# Binding an exposed sheet on a bacterial oxidase-like domain

An exposed β-sheet poses two chemical problems for a binder. Its edge offers backbone groups that need precisely placed hydrogen-bond partners, while its face mixes nonpolar side chains with charged ones that are costly to strip of water. Here that surface belongs to a bacterial pyridoxamine 5'-phosphate oxidase N-terminal domain-containing protein, and the partner is a 65-residue minibinder.

Target sequence: MNIEGIATEVLEKTEWVAIATSGSEGPHVVGTWGDYIRAIGISGDRVVIPVGHMHKTEANLTRDNRVELLCGSRLVKGAHGPGKGCSITGTARMLTEGEEYEAVRSRFPWARAALVVRVDKVETQL

Starting binder: MIEIRVEGVTIEVNSEGATPEEVREQFALGEEALKAYDHLSDEELERRIGPLMGEVARALRAARR

Co-folded model of the target and the binder:
């Protein structure tokens, strides 16, 4: 499913991105920065995120590769005032080789892997 | 790296290349955004932002009392 419309605007302006995965003791959320995602580029049905730590996220994805992203920007007007959120549901893998990994490494030398999210569903807050 | 447990949910803040102040801001922005969903039923919440993020939103809502 492609990222388009107002969701694109939110992703271009978001300050943060929350990444939820299924952990054995309940949901686990790790945060990252909007600038990290934009530096790699948001393309079609994929979001690529540089990975530094994220060890629990990695372990969770090995067991259950479903992932949920939430982001938002106060600069995008929402239905109930300033700020608009965007929710992405998909699946993800952490890669230590390949085109996405090399792109991440070239921009973020501290990164140990690339988190590649394949988008299944996009919802915007109204 | 900061790790916070809230109502069975674990929240980790990724501090790669960020100051401590920016890390605290990241958490605050995420929590504020989830407040926009406080009025949804559990079913509507799961439909709108997914089952995992829905559990996170419910946990943060409960912790605010």

Every structure and binding outcome below is computed, and none is measured.

At the start, the binder's second strand pairs with the target backbone at Pro27 and Val29. Its first helix lies across the target's Trp16 and Trp33, and its third meets the target's Ala20, Glu68 and Leu70. Each step changes the template, meaning the best design so far, and is judged against it.

## The N-terminus and the helical face

The first step changes the binder's isoleucine 2 to threonine, which keeps predicted binding steady. Neither side chain has a lasting contact with the target, so making this loop residue more polar probably matters little. The starting design remains the template.

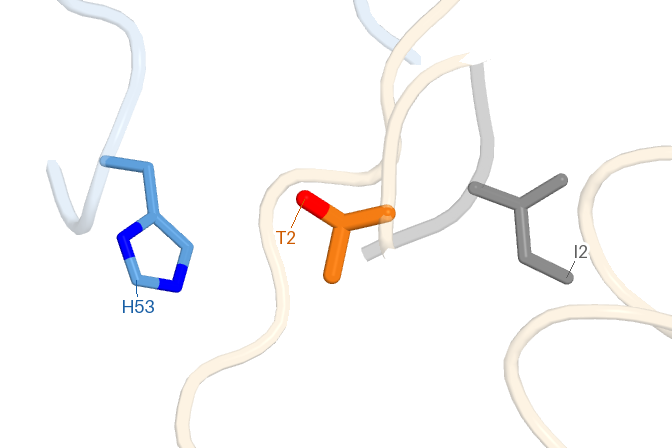
Isoleucine 2 to threonine near the target's His53, with the old side chain in gray, the new one in orange and target residues in blue. Throughout, dashed lines are the polar contacts of just the one model drawn; the text counts only contacts that most of the models share.

Next come glycine 30 to leucine and tyrosine 37 to phenylalanine, both in the first helix. According to the prediction, this variant binds better than the template. Gly30 only grazes the target's Trp16, whereas Leu30 reaches the target's Val29. Without its hydroxyl, ring 37 shifts from the target's Gln125 to Leu126. Added nonpolar contact and a steadier helix could both help, but neither change can be credited alone. Both are carried forward.

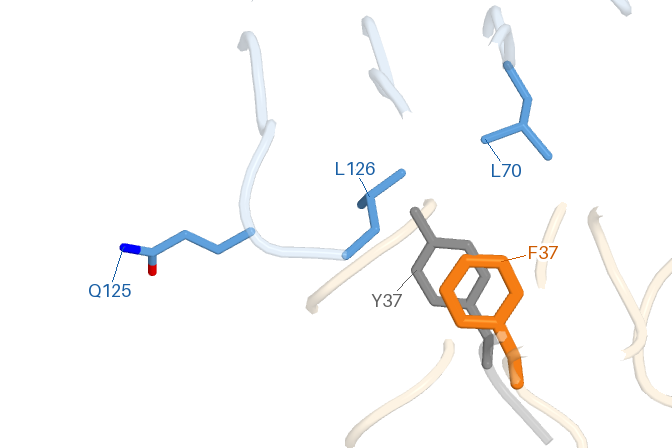
Tyrosine 37 to phenylalanine, with the target's Leu70, Gln125 and Leu126.

Changing alanine 33 to valine together with glycine 50 to methionine may leave the binder far less potent. Residue 33, in the first helix, leaves the target's Trp16 for Leu70 and Cys71. In the loop before the third helix, Met50 presses against the target's Glu68, Leu70 and Ser87, where glycine hardly makes contact. The extra bulk may displace the binder, though either change could be responsible. The pair is dropped.

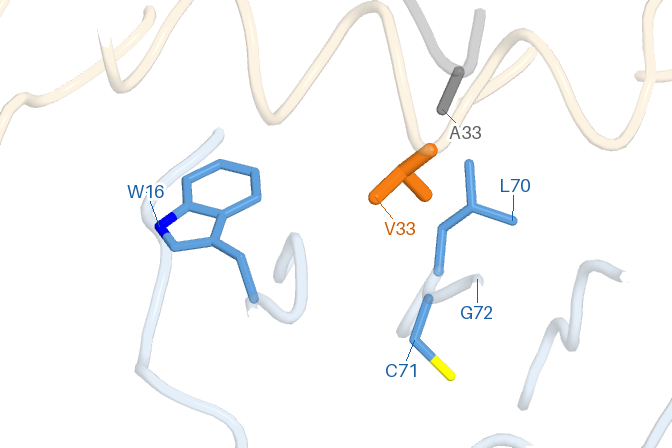
Alanine 33 to valine, with the target's Trp16, Leu70, Cys71 and Gly72.

Here glutamate 22 to glutamine leaves computed binding about where it was. Both similarly shaped side chains rest on the target's Trp33 from the first helix, suggesting that this contact does not need a charge. The template keeps glutamate.

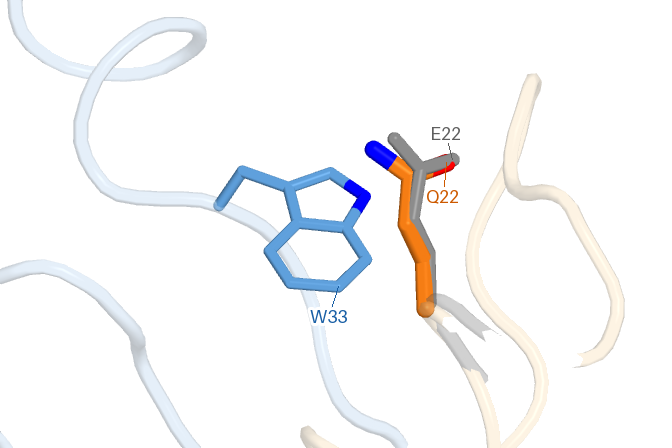
Glutamate 22 to glutamine beside the target's Trp33.

The variant with leucine 30 to methionine and methionine 53 to leucine is predicted to bind much like the template. Met30 trades the target's Val29 for Trp16 and Ala18. In the third helix, Leu53 gives up the target's Ala18 but keeps Ala20, Leu70 and the backbone hydrogen bond to Glu68. The two nonpolar residues seem to cover much the same patch in either arrangement. Neither change is kept.

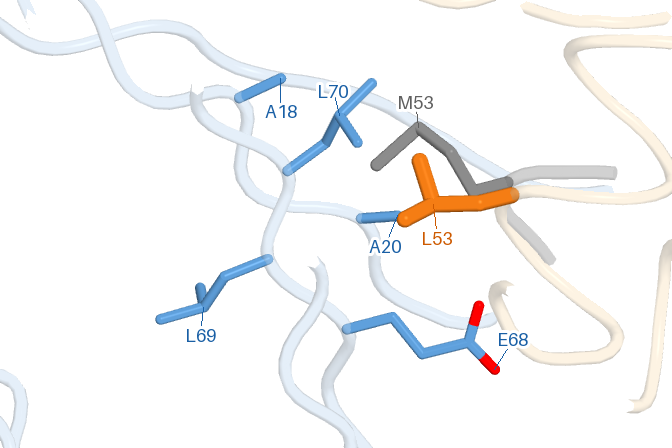
Methionine 53 to leucine, with the target's Ala18, Ala20, Glu68, Leu69 and Leu70.

## The loop by the target's Trp110 and the later helices

Glutamate 16 to arginine, paired with arginine 48 to glutamate, is expected to leave the binder about equally potent. In the loop after the second strand, Arg16 stays on the target's Trp110 and bonds to its backbone, but loses Tyr36, Gly52 and His53. In the second helix, Glu48 gives up the target's Leu126, makes backbone hydrogen bonds to Ser87 and Gln125, and sits near the like-charged Glu123. Gains and losses may cancel, and the template stands.

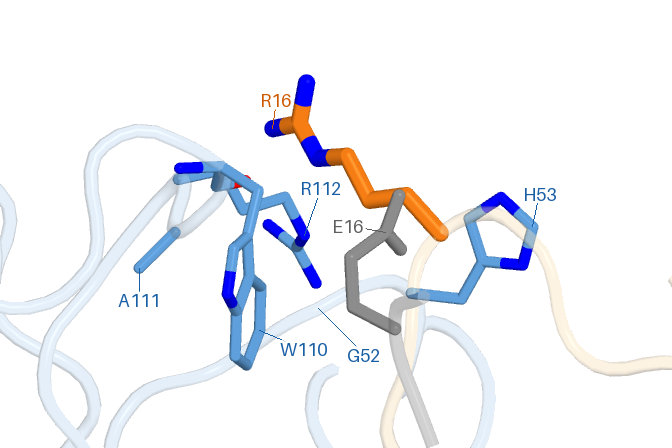
Glutamate 16 to arginine, with the target's Gly52, His53, Trp110, Ala111 and Arg112.

Changing glycine 54 to alanine raises predicted binding. Neither residue holds a steady contact with the target. Elsewhere, the binder's Glu32 gains a salt bridge to the target's Arg74, while its Glu16 loses the target's Gly52 and His53. These distant shifts offer no clear explanation. Alanine favors helices more than glycine does, so it may steady the third helix. Ala54 joins the template.

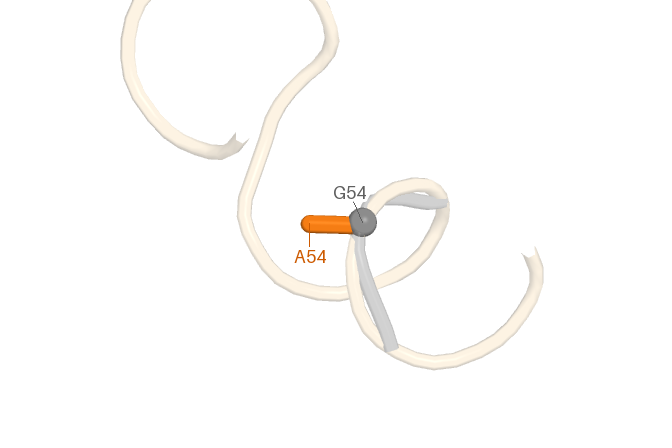
Glycine 54 to alanine, with no target residue close enough to be drawn.

With glutamate 16 to valine, the binder is modelled to bind about as well as the template. Valine keeps the contact with the target's Trp110 and also touches Gly52. The loop apparently manages without a negative charge here, but a small nonpolar group brings no advantage. Glu16 stays.

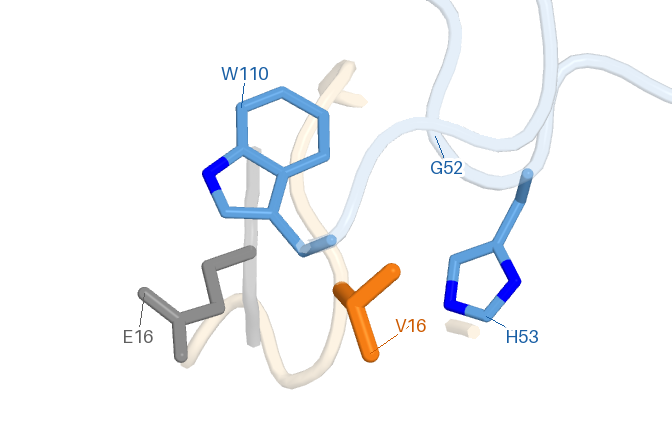
Glutamate 16 to valine, with the target's Gly52, His53 and Trp110.

## The paired strand and the approach to the third helix

Glutamate 12 to tyrosine may make the binder less potent. From the second strand, Glu12 hydrogen-bonds to the target's His28, lies against His28 and Val30, and pairs backbones with Val29 and Gly31. Tyrosine keeps only the packing on His28 and the pairing with Val29. The rigid ring seems to fit this edge less well than a slender, flexible side chain, and it is not adopted.

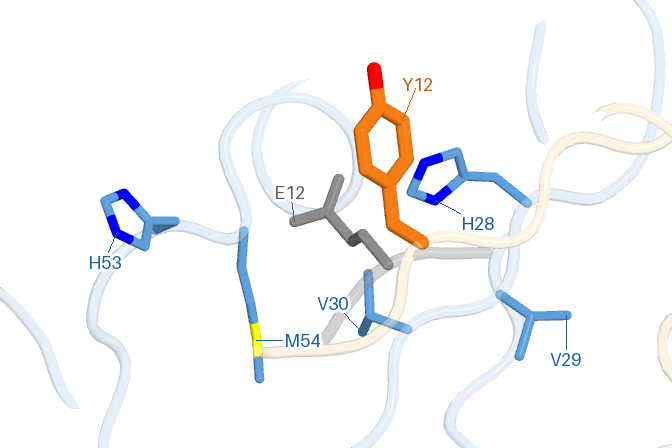
Glutamate 12 to tyrosine, with the target's His28, Val29, Val30, His53 and Met54.

Here arginine 48 to valine lowers computed binding. Arginine's long side chain lies against the target's Leu126, whereas valine offers only a backbone hydrogen bond to Ser87. Losing Leu126 may not be the whole reason, since the earlier Glu48 variant loses it without a net penalty. Valine's short, branched shape may also suit the helix poorly. Arg48 is retained.

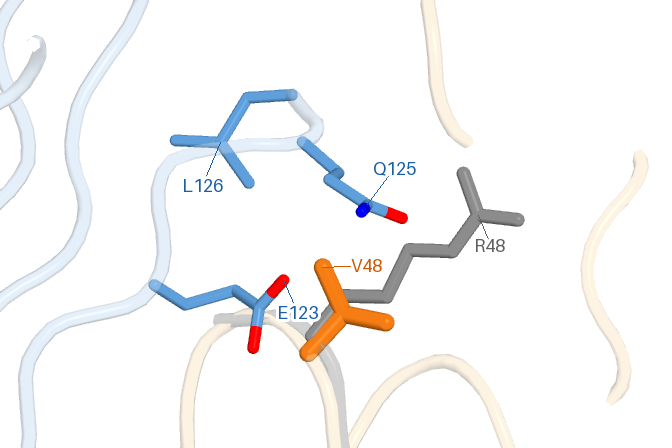
Arginine 48 to valine, with the target's Glu123, Gln125 and Leu126.

The glycine 50 to arginine variant is predicted to bind far worse than the template. Where glycine just brushes the target's Glu68, arginine meets Glu68, Thr89 and Lys121, hydrogen-bonding to Thr89 but bringing its positive charge near the lysine. The binder's Arg47 loses its backbone bond to that lysine, and Arg48 leaves the target's Leu126. Taken with the Met50 variant, this suggests a turn that needs glycine's small size or backbone freedom. Gly50 stays.

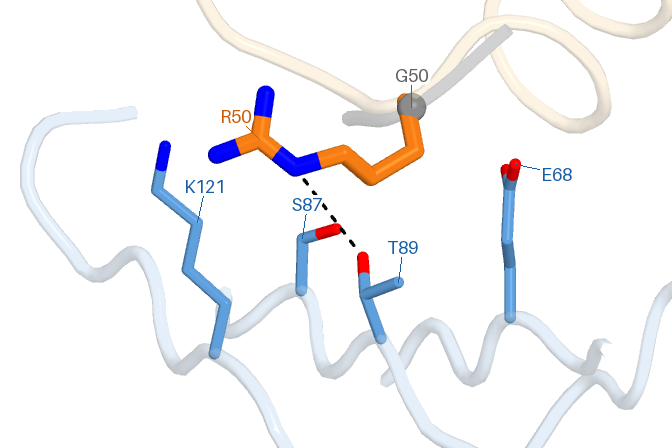
Glycine 50 to arginine, with the target's Glu68, Ser87, Thr89 and Lys121.

## The loop after the strand and the first helix

Asparagine 14 to arginine, combined with glutamate 16 to tyrosine, is expected to reduce potency. Asn14 pairs with the target's Gly31 backbone, hydrogen-bonds to Thr32 and the backbones of Pro50 and Gly52, and touches Met54. Arginine exchanges this whole network for contact with the target's His53, including a hydrogen bond. Tyr16 keeps the target's Trp110 and adds Tyr36, Gly52 and His53. The lost network is a plausible cause, but this step cannot separate the changes, and both are dropped.

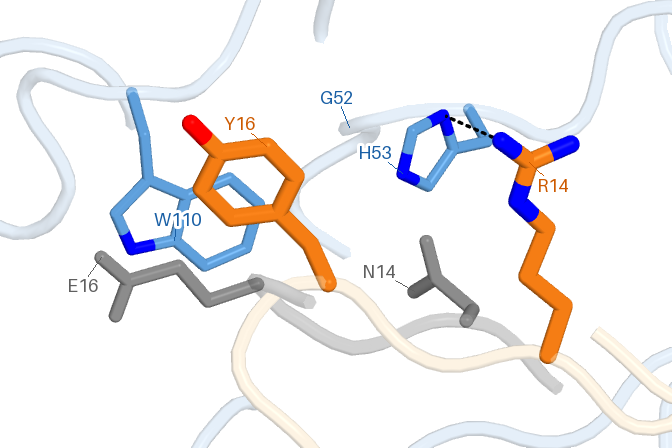
Asparagine 14 to arginine and glutamate 16 to tyrosine, with the old binder overlaid on the new pose beside the target's Gly52, His53 and Trp110.

Changing glutamate 16 to tryptophan lowers predicted binding. The large ring touches the target's His53 as well as Trp110, while the binder's Glu32 loses its salt bridge to the target's Arg74. The added bulk may nudge the binder out of its preferred position. The template is unchanged.

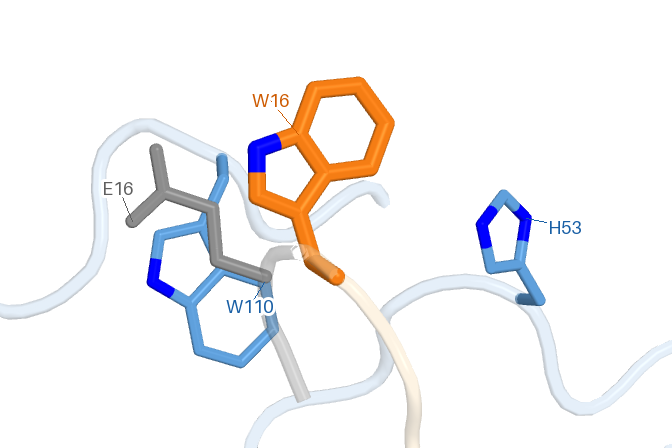
Glutamate 16 to tryptophan, with the target's His53 and Trp110.

According to the prediction, glutamate 16 to arginine with glutamine 26 to glutamate probably binds worse than the template. Arg16 keeps the target's Trp110 and hydrogen-bonds to Tyr36. In the first helix, Glu26 stays on the target's Trp33 and gains Trp16, but loses Gly31 and the bond to the Thr32 backbone. Glutamate lacks glutamine's hydrogen-bond donor, which could explain that loss, although the change is not tested alone. Neither change is kept.

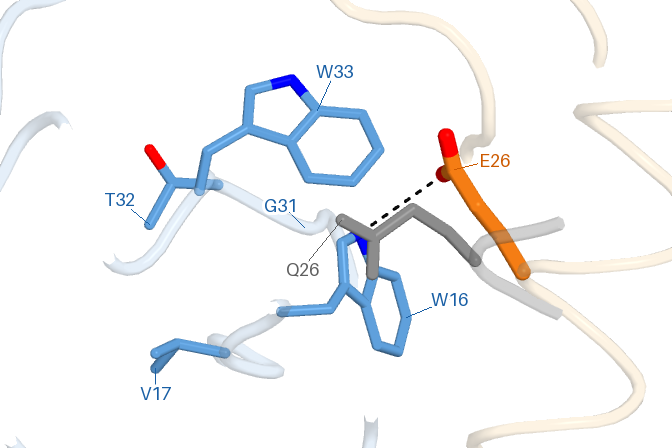
Glutamine 26 to glutamate, with the target's Trp16, Val17, Gly31, Thr32 and Trp33.

## The third helix and the strand edge

Proline 51 to lysine may make the binder far more potent. At the start of the third helix, proline hardly touches the target's Glu68, whereas Lys51 makes a backbone hydrogen bond to it. Proline has no backbone NH, so replacing it plausibly lets this end of the helix donate more fully to the carboxylate. No salt bridge appears, so the benefit may owe more to removing proline than to adding lysine. Lys51 enters the template.

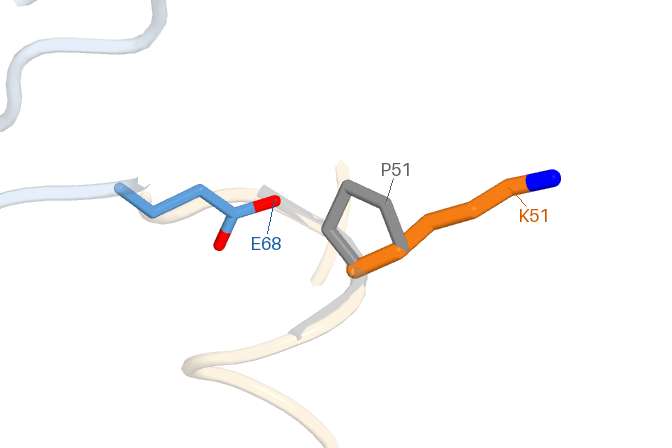
Proline 51 to lysine beside the target's Glu68.

Here leucine 52 to alanine weakens computed binding. The backbone bond to the target's Glu68 survives, but leucine's side-chain contacts with Ala20, Thr21, Ser22 and Glu68 disappear. A methyl group is probably too small to cover this patch, and Leu52 is retained.

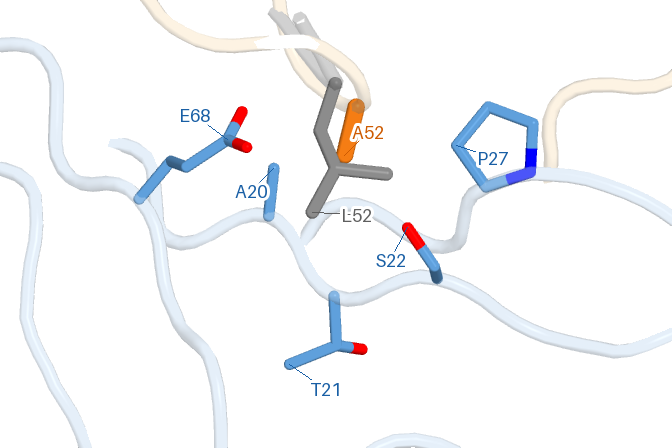
Leucine 52 to alanine, with the target's Ala20, Thr21, Ser22, Pro27 and Glu68.

The glutamate 12 to threonine variant is predicted to bind far worse than the template. Threonine preserves the strand pairing and the hydrogen bond to the target's His28, but reaches neither Val30 nor the Met54 backbone. The binder's Asn14, Ser15 and Glu22 also lose contacts. Tyrosine likewise misses Val30, so the site seems to favor glutamate's combination of reach and flexibility. Glu12 stays.

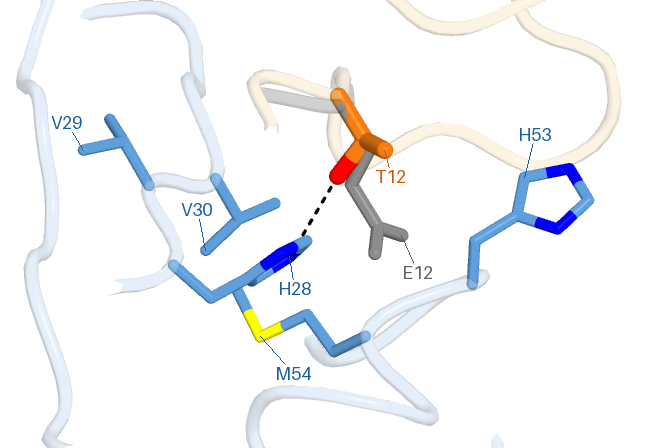
Glutamate 12 to threonine, with the target's His28, Val29, Val30, His53 and Met54.

Glutamate 16 to tyrosine, on its own, is expected to make the binder far less potent. The ring adds the target's Gly52 and His53 to Trp110. However, the binder's Asn14 loses its backbone bond to the target's Thr32, its Ser15 leaves Tyr36, and its Glu22 loses a hydrogen bond to Trp33. As with tryptophan, bulk seems to disturb other contacts, so Asn14 need not explain the earlier paired result. The change is discarded.

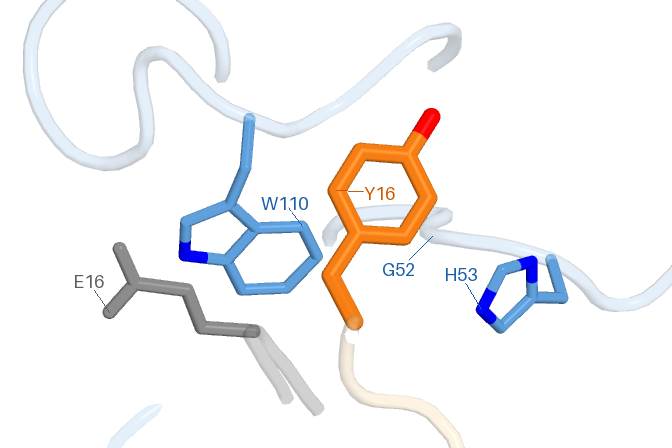
Glutamate 16 to tyrosine, with the target's Gly52, His53 and Trp110.

## The whole interface

The best design carries glycine 30 to leucine, tyrosine 37 to phenylalanine, proline 51 to lysine and glycine 54 to alanine. It is predicted to bind far better than the start, with a confidently modelled interface.

Final binder: MIEIRVEGVTIEVNSEGATPEEVREQFALLEEALKAFDHLSDEELERRIGKLMAEVARALRAARR

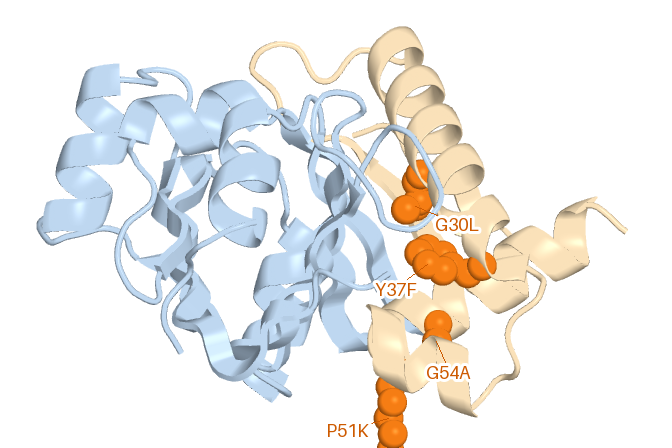
The whole final complex, with the target in pale blue, the binder in pale orange and the side chains that differ from the start as orange spheres.

Along the target's sheet edge, the predictions favor strand pairing through binder positions 10 to 14, with glutamate at 12 reaching the target's His28, Val30 and Met54. The binder's Asn14 and Gln26 supply hydrogen-bonding amides near the target's Thr32, though neither is tested alone.

On the sheet face, they favor free backbone NH groups at binder positions 51 to 53 facing the target's Glu68, a leucine-sized side chain at 52, and a helix-friendly alanine at 54. Leucine at 30 and phenylalanine at 37 are favored as a pair, and methionine and leucine can trade places at 30 and 53.

They argue against proline at binder position 51, bulk at 50, aromatic rings at 16, tyrosine or threonine at 12, and valine at 48. On this target, a larger side chain that touches more residues often costs predicted binding, so the existing hydrogen bonds and packing are worth protecting first.